# Mutating a minibinder against a Vibrio aldolase

The target is 2,4-dihydroxyhept-2-ene-1,7-dioic acid aldolase from Vibrio.

Target sequence, possibly a single domain of the protein: MGPFATETIIQSEHASKYLTVLCRHFARKVDAKWNETSGTVYFPVGVTTMTVSDEANLLTIQCVSDTKQQLEHQKLIISEHIDTYSRRETIEVCWSND

Starting minibinder: PSFREIYEELKPKLSPPHAYLVKWFFDMLEKEEDKRDEFARLVLEIVNGNEEERRELARKILSISPEVDEVDMEIFLRILEKL

A model of the two together, with the target as the first chain:
Amino acid sequence: MGPFATETIIQSEHASKYLTVLCRHFARKVDAKWNETSGTVYFPVGVTTMTVSDEANLLTIQCVSDTKQQLEHQKLIISEHIDTYSRRETIEVCWSND
Amino acid sequence: PSFREIYEELKPKLSPPHAYLVKWFFDMLEKEEDKRDEFARLVLEIVNGNEEERRELARKILSISPEVDEVDMEIFLRILEKL
Repeated sequence: MGPFATETIIQSEHASKYLTVLCRHFARKVDAKWNETSGTVYFPVGVTTMTVSDEANLLTIQCVSDTKQQLEHQKLIISEHIDTYSRRETIEVCWSND
Repeated sequence: PSFREIYEELKPKLSPPHAYLVKWFFDMLEKEEDKRDEFARLVLEIVNGNEEERRELARKILSISPEVDEVDMEIFLRILEKL
């Protein structure tokens, strides 16, 4: 059974910055590839993809995992890091599978 | 003390997602084989310490580890605070 997937959409004028800092940070730990508008991070528990729409100031983050438990772990990894990087903004991360 | 021993003490007190993040943090520190024992000792002191001790010991780990950064440490400390 699987794969299991979820998504969050974050509106911020700093959307491109968040993509870059997240991907750069994770690249020190796992395989990650990114450019100015998209990124992919390969965690042991699943794959996260990020896309930025500059015109809409949107960062879309999608997570895919083989199991529901792995998906919840991946979501927490992303949420904890976004919470840390966005402390100067009021951002609430809401996942589609909540 | 070893990272495995510290993790086994913490795991029952943590939610499964938090346990995963703690294990990931320990694995990153454990990669530095020449400093592994020192890092494990410092981490144990953090686990058992008060807020001031945790902050001081965290700065020490950050000054000598190339694998973890302030974001990794902040997340770990936040998880411990919730225990």

Every structure and binding outcome here comes from prediction, and none has been measured.

## Binder helix 5 opposite target Glu80

Trial 1. Arg78→Ala with Lys82→Leu vs. the running best, the starting design: the predicted binding advantage goes to the running best. Binder Arg78 forms a salt bridge with target Glu80 and hydrogen-bonds to its backbone and to target Thr84, while binder Lys82 only grazes Glu80. Neither replacement keeps a steady contact. Losing the arginine's polar network is the likely cost, though the pair does not isolate it.

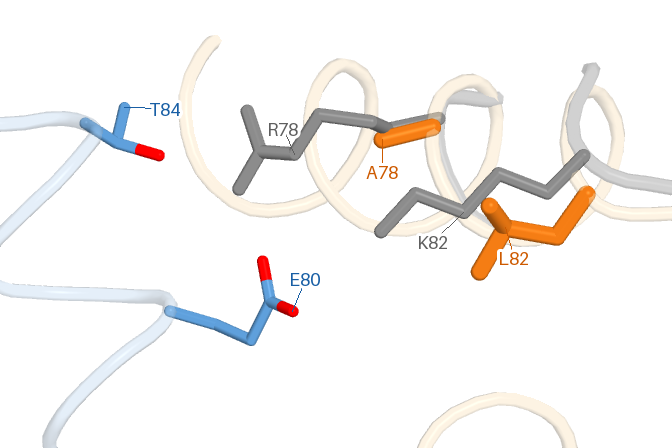
Arg78→Ala and Lys82→Leu near target Glu80 and Thr84, with old side chains in gray, new ones in orange and target residues in blue. These views use one predicted model apiece and draw its polar contacts as dashes; the text goes by what most predictions agree on, which may be fewer bonds.

Trial 2. Arg78→Tyr vs. the running best: predicted to be weaker. The tyrosine only brushes target Glu80, and the salt bridge and hydrogen bonds disappear. This site appears to need arginine's positive charge and hydrogen-bond donors more than simple bulk. The starting design remains the running best.

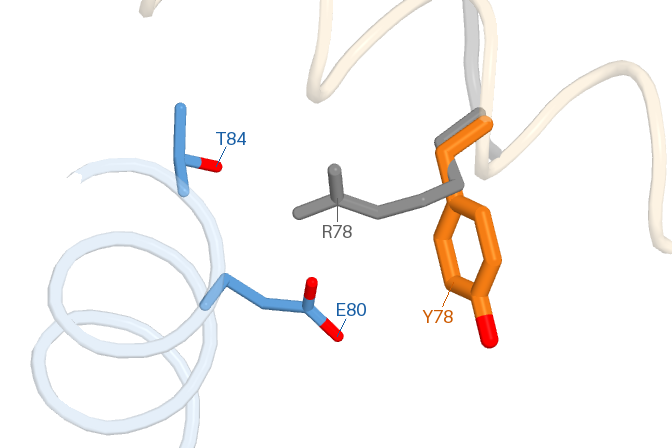
Arg78→Tyr near target Glu80 and Thr84.

## Binder helix 2 and the loop before helix 5

Trial 3. For binding to the target, Leu21→Val with Pro66→Ser is predicted to be highly beneficial. In helix 2, binder Leu21 rests against target Leu76 and Ile77, whereas the shorter valine reaches only Leu76. In the loop, serine keeps proline's backbone hydrogen bond to target Arg28.

The gains lie elsewhere: binder Pro17 meets target Glu72, binder Glu67 makes a backbone hydrogen bond with target Lys29, and binder Lys82 forms a salt bridge with target Glu80. A smaller side chain or a more flexible loop may let the binder settle differently, but neither mutation can be credited alone. Both carry forward.

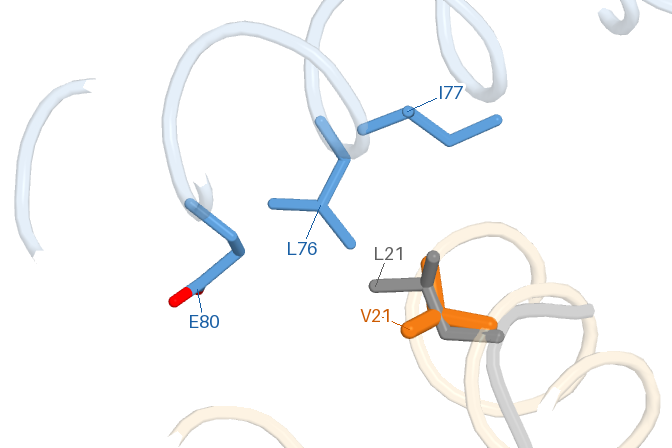
Leu21→Val with target Leu76, Ile77 and Glu80.

Trial 4. Variant Phe26→Leu behaves in the prediction as an improved binder. Position 26 of binder helix 2 has no steady target contact with either side chain, yet binder Val21 now reaches target Ile77. The effect seems indirect, perhaps a change in how the helix packs within the binder. Leu26 joins the running best.

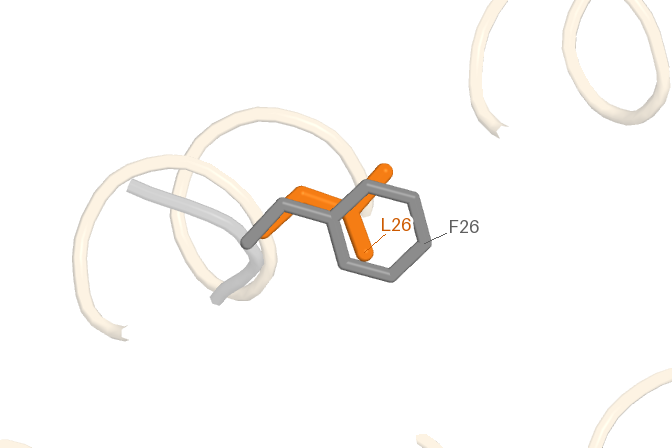
Phe26→Leu, with no target residue close enough to be drawn.

Trial 5. If the binder undergoes Met28→Ser and Lys60→Glu, its complex with the target is expected to form far less readily. Binder Met28 lies against target Lys29, which serine hardly reaches. Position 60, in binder helix 4, makes no steady contact before or after its charge reversal. Binder Trp24 also loses target Phe26, and binder Glu67 loses its backbone hydrogen bond to Lys29. That edge of the interface seems to loosen, but the pair cannot show which mutation is responsible. Neither is kept.

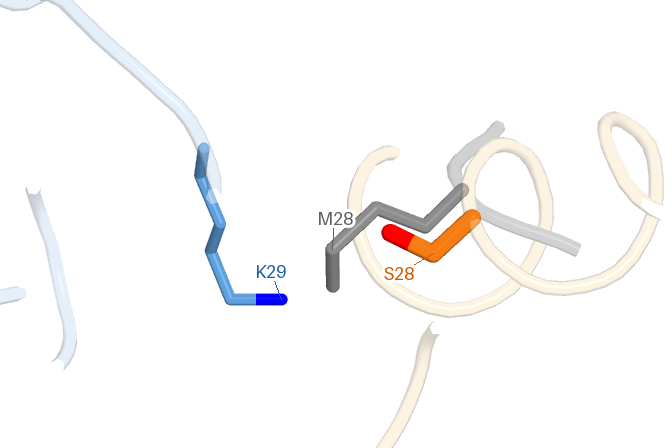
Met28→Ser beside target Lys29.

## Binder helix 5 and the patch around target Lys29

Trial 6. Ile75→Val with Arg78→Tyr vs. the running best: a large predicted binding advantage to the running best. Binder Ile75 normally sits against target Glu80 and His81, beside the polar network of binder Arg78. The variant has no reliable placement on the target, so its contacts cannot be read. Tyr78 is already unfavorable in trial 2, and trimming its neighbor may add to the damage.

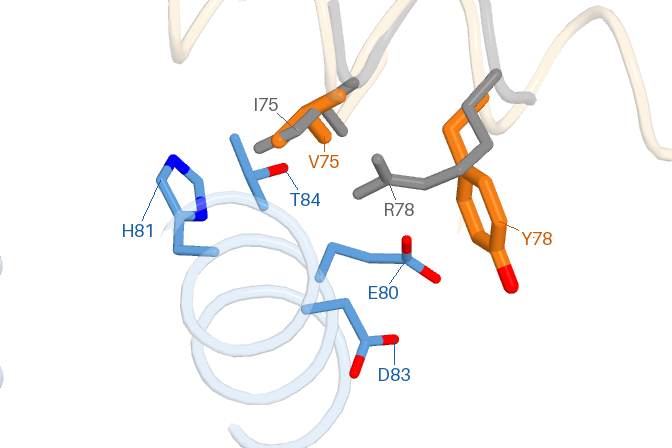
Ile75→Val and Arg78→Tyr near target Glu80, His81, Asp83 and Thr84.

Trial 7. Glu74→Gln vs. the running best: predicted to be equivalent. Binder Glu74 forms a salt bridge with target Arg87 in the starting design, but by now it only skims Arg87 and Thr84. Glutamine, similar in size but uncharged, settles against Thr84. The negative charge seems dispensable in this pose. The running best keeps Glu74.

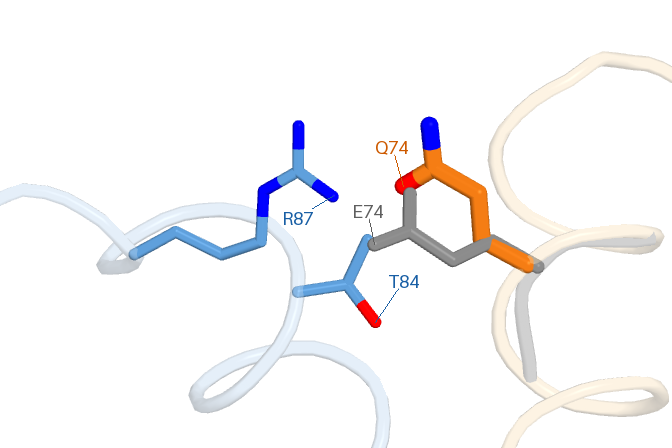
Glu74→Gln near target Thr84 and Arg87.

Trial 8. For binding to the target, Met28→Phe is predicted to be neutral. Both side chains lie against target Lys29, whose long hydrocarbon stem can accommodate a nonpolar neighbor. The ring appears to offer nothing extra, and Met28 stays.

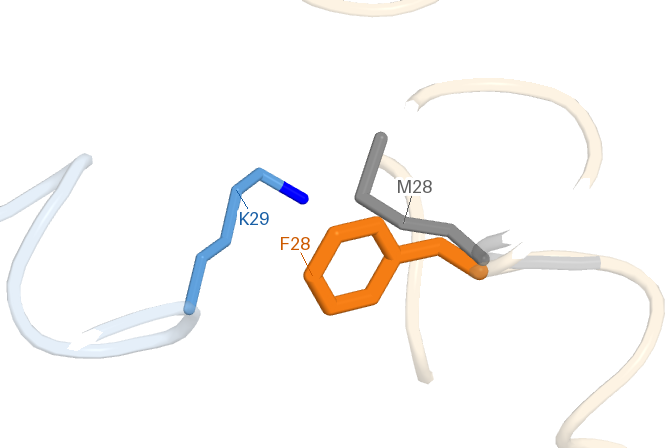
Met28→Phe beside target Lys29.

Trial 9. Variant Ile75→Val behaves in the prediction as a severely compromised binder. Valine still touches target Glu80 and His81, but the surroundings change. Binder Arg78 loses its hydrogen bonds to the target's Glu80 backbone and Thr84, and gains a salt bridge with target Asp83. Binder Glu67 loses its backbone hydrogen bond to target Lys29. Isoleucine's extra carbon may hold helix 5 where those bonds can form. Ile75 stays.

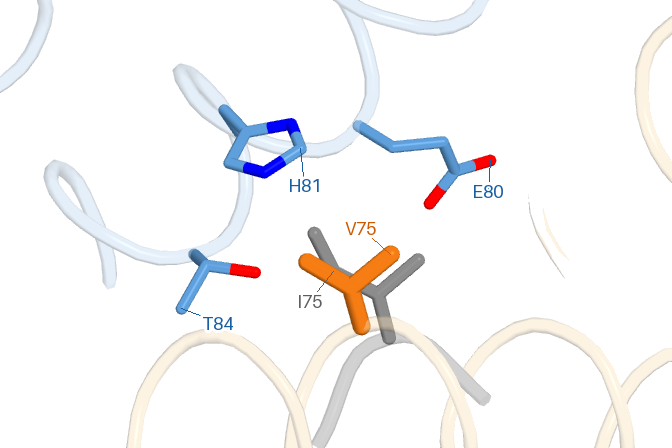
Ile75→Val near target Glu80, His81 and Thr84.

## Across both contact helices and the loop

Trial 10. If the binder undergoes Val21→Ala, Ser66→Val, Val71→Thr and Lys82→Gln, its complex is expected to form far less readily. The prediction finds no dependable binding position. In the running best, Val21 covers target Leu76 and Ile77, and Ser66 makes a backbone hydrogen bond with target Arg28. Binder Val71 nestles against target His25, Thr84 and Tyr85, while binder Lys82 pairs with target Glu80. Less nonpolar surface, a hydroxyl in a packing site and a lost charge could each contribute, as could the branched loop residue. The set is dropped.

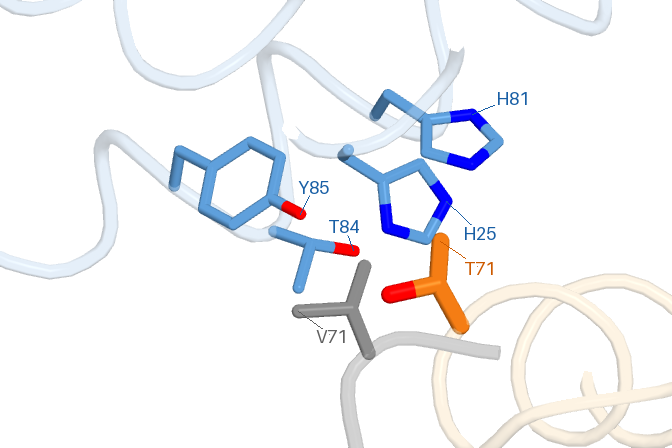
Val71→Thr among target His25, His81, Thr84 and Tyr85.

Trial 11. Ile6→Val, Val22→Ala, Trp24→Met and Met28→Ser vs. the running best: the predicted binding advantage goes to the variant. Binder positions 6, in helix 1, and 22, in helix 2, have no steady target contact before or after. Binder Trp24 spans target Phe26, Lys29, Phe43 and Ile77, whereas methionine keeps only Ile77. Ser28 again hardly reaches Lys29.

These thinner contacts do not explain the gain, and no single mutation can claim it. Still, the tryptophan is evidently not essential, and Ser28 is acceptable in this company. That raises suspicion of Lys60→Glu in trial 5, although the neighboring residues differ. All four mutations carry forward.

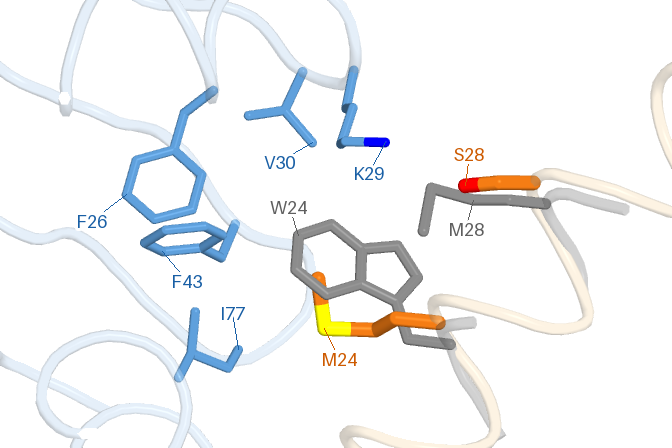
Trp24→Met and Met28→Ser near target Phe26, Lys29, Val30, Phe43 and Ile77.

Trial 12. Glu74→Met vs. the running best: predicted to be much weaker. Binder Glu74 now rests on target Thr84, and methionine keeps that contact while adding target Arg87. The contacts alone do not account for the drop. Since glutamine is tolerated in trial 7, on an earlier design, this site may need a polar side chain more than a charged one. Glu74 stays.

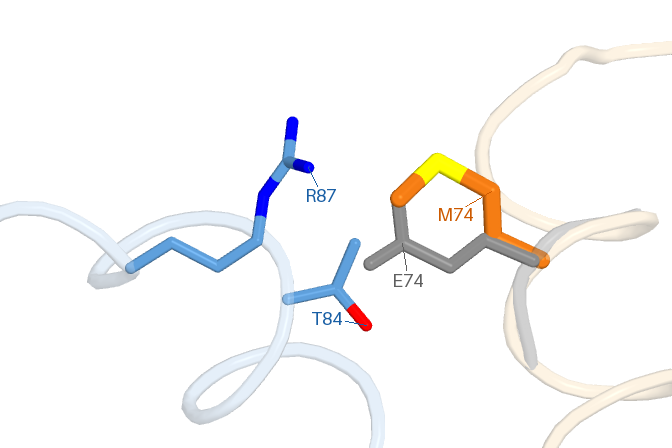
Glu74→Met near target Thr84 and Arg87.

Trial 13. For binding to the target, the combination of Pro17→Ile, Met24→Glu, Glu67→Leu and Glu74→Gln is predicted to be highly detrimental. No trustworthy complex emerges. In the running best, Pro17 fits against target Glu72, His73 and Leu76, and Met24 touches target Ile77. Binder Glu67 makes its backbone hydrogen bond with target Lys29, and binder Glu74 rests on target Thr84. Placing a charge against Ile77 or losing proline's compact ring is a plausible cause, while Gln74 is less suspect given trial 7. None is kept.

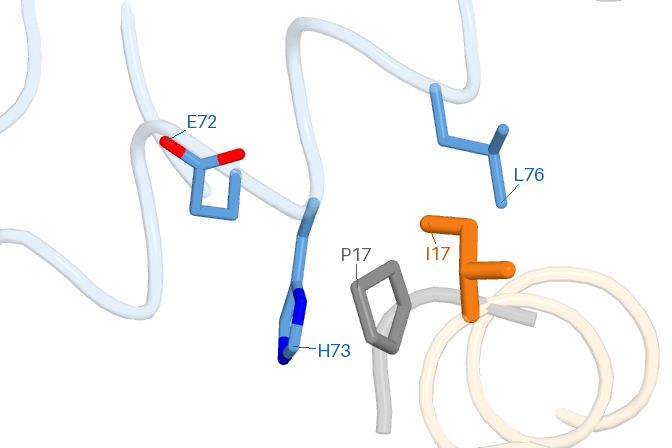
Pro17→Ile near target Glu72, His73 and Leu76, with the variant laid onto the earlier design's pose.

Trial 14. Variant Ser28→Asn, Glu67→Gln, Asp69→Glu and Glu74→Asn behaves in the prediction as a badly compromised binder. Its position on the target is uncertain. Binder Asp69, in the loop, normally hydrogen-bonds to target His25 and forms a salt bridge with target Arg28. Glutamate keeps the charge but adds a carbon, which may misplace the carboxylate. The other mutations alter residues facing target Lys29 and Thr84, so the cause remains open. The running best is unchanged.

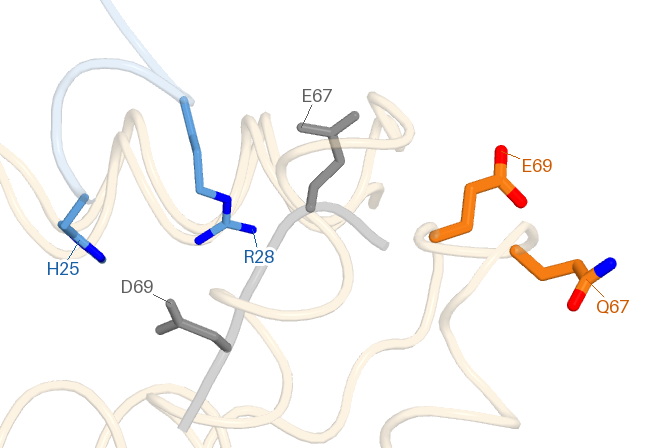
Asp69→Glu and Glu67→Gln near target His25 and Arg28, with the variant laid onto the earlier design's pose.

Trial 15. If the binder undergoes Pro17→Trp and Met24→Ala, its complex is expected to form far less readily. Again, the model cannot place the binder with confidence. Tryptophan may crowd proline's site against target Glu72, His73 and Leu76, while alanine is probably too short to reach target Ile77. As in trial 13, positions 17 and 24 change together, so their effects cannot be separated. Both mutations are dropped.

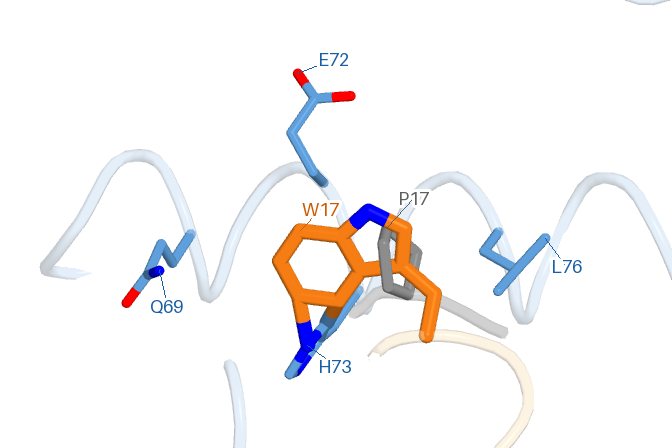
Pro17→Trp near target Gln69, Glu72, His73 and Leu76.

Trial 16. Asp69→His with Glu74→Tyr vs. the running best: a large predicted binding advantage to the running best. Histidine still touches target Arg28, but loses aspartate's salt bridge to it and the hydrogen bond to target His25. Tyrosine rests on target Thr84, as glutamate does. The missing carboxylate at binder position 69 is the most visible cost, though trial 12 shows that position 74 can matter even with its contact intact. Neither mutation is kept.

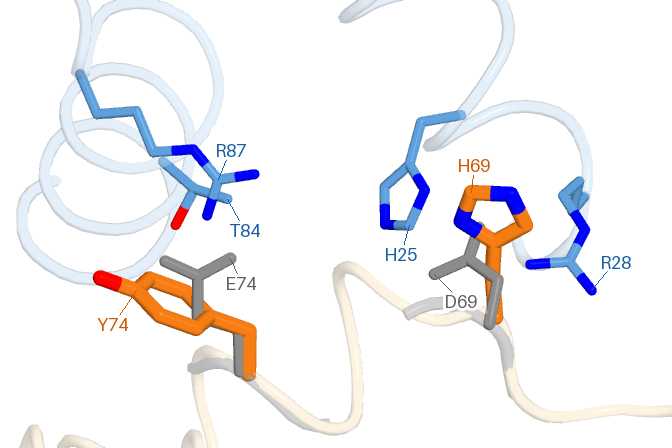
Asp69→His and Glu74→Tyr near target His25, Arg28, Thr84 and Arg87.

## The whole interface

The overall best is the design from trial 11, carrying Ile6→Val, Leu21→Val, Val22→Ala, Trp24→Met, Phe26→Leu, Met28→Ser and Pro66→Ser. It is predicted to bind far better than the starting design, with a confidently modelled interface.

Final sequence: PSFREVYEELKPKLSPPHAYVAKMFLDSLEKEEDKRDEFARLVLEIVNGNEEERRELARKILSISSEVDEVDMEIFLRILEKL

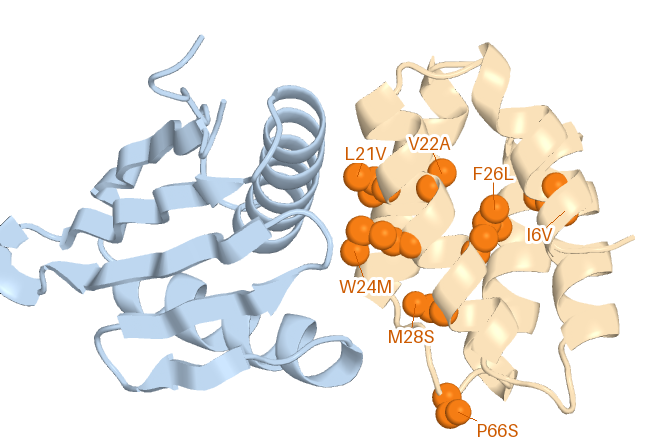
The whole final complex, with the target in pale blue, the binder in pale orange and the side chains that differ from the start as orange spheres.

The predictions favor a binder whose helix 2 covers target Leu76 and Ile77 with modest nonpolar side chains, here Pro17, Val21 and Met24. Binder His18 adds contact with Leu76, and binder Tyr20 with target Val45, His73 and Ile77, though neither is varied. Extra bulk at binder position 28 brings no predicted gain.

At target His25, Arg28 and Lys29, the favored design presents short acidic side chains, Asp69 and the unvaried Asp72, along with the backbone hydrogen bond between binder Glu67 and Lys29. Along helix 5, it packs Val71 against target His25, Thr84 and Tyr85. The clearest single-mutation evidence favors isoleucine at binder position 75 against target Glu80 and His81, and arginine at 78 for Glu80 and Thr84. Glutamate or glutamine suits binder position 74, and leucine is preferred to phenylalanine at 26, away from the target.

The predictions argue against shortening Ile75, replacing Arg78 or putting methionine at 74. Changes to Pro17, Asp69 and Val71, and glutamate or alanine at 24, also look risky, although they are tested only in combinations.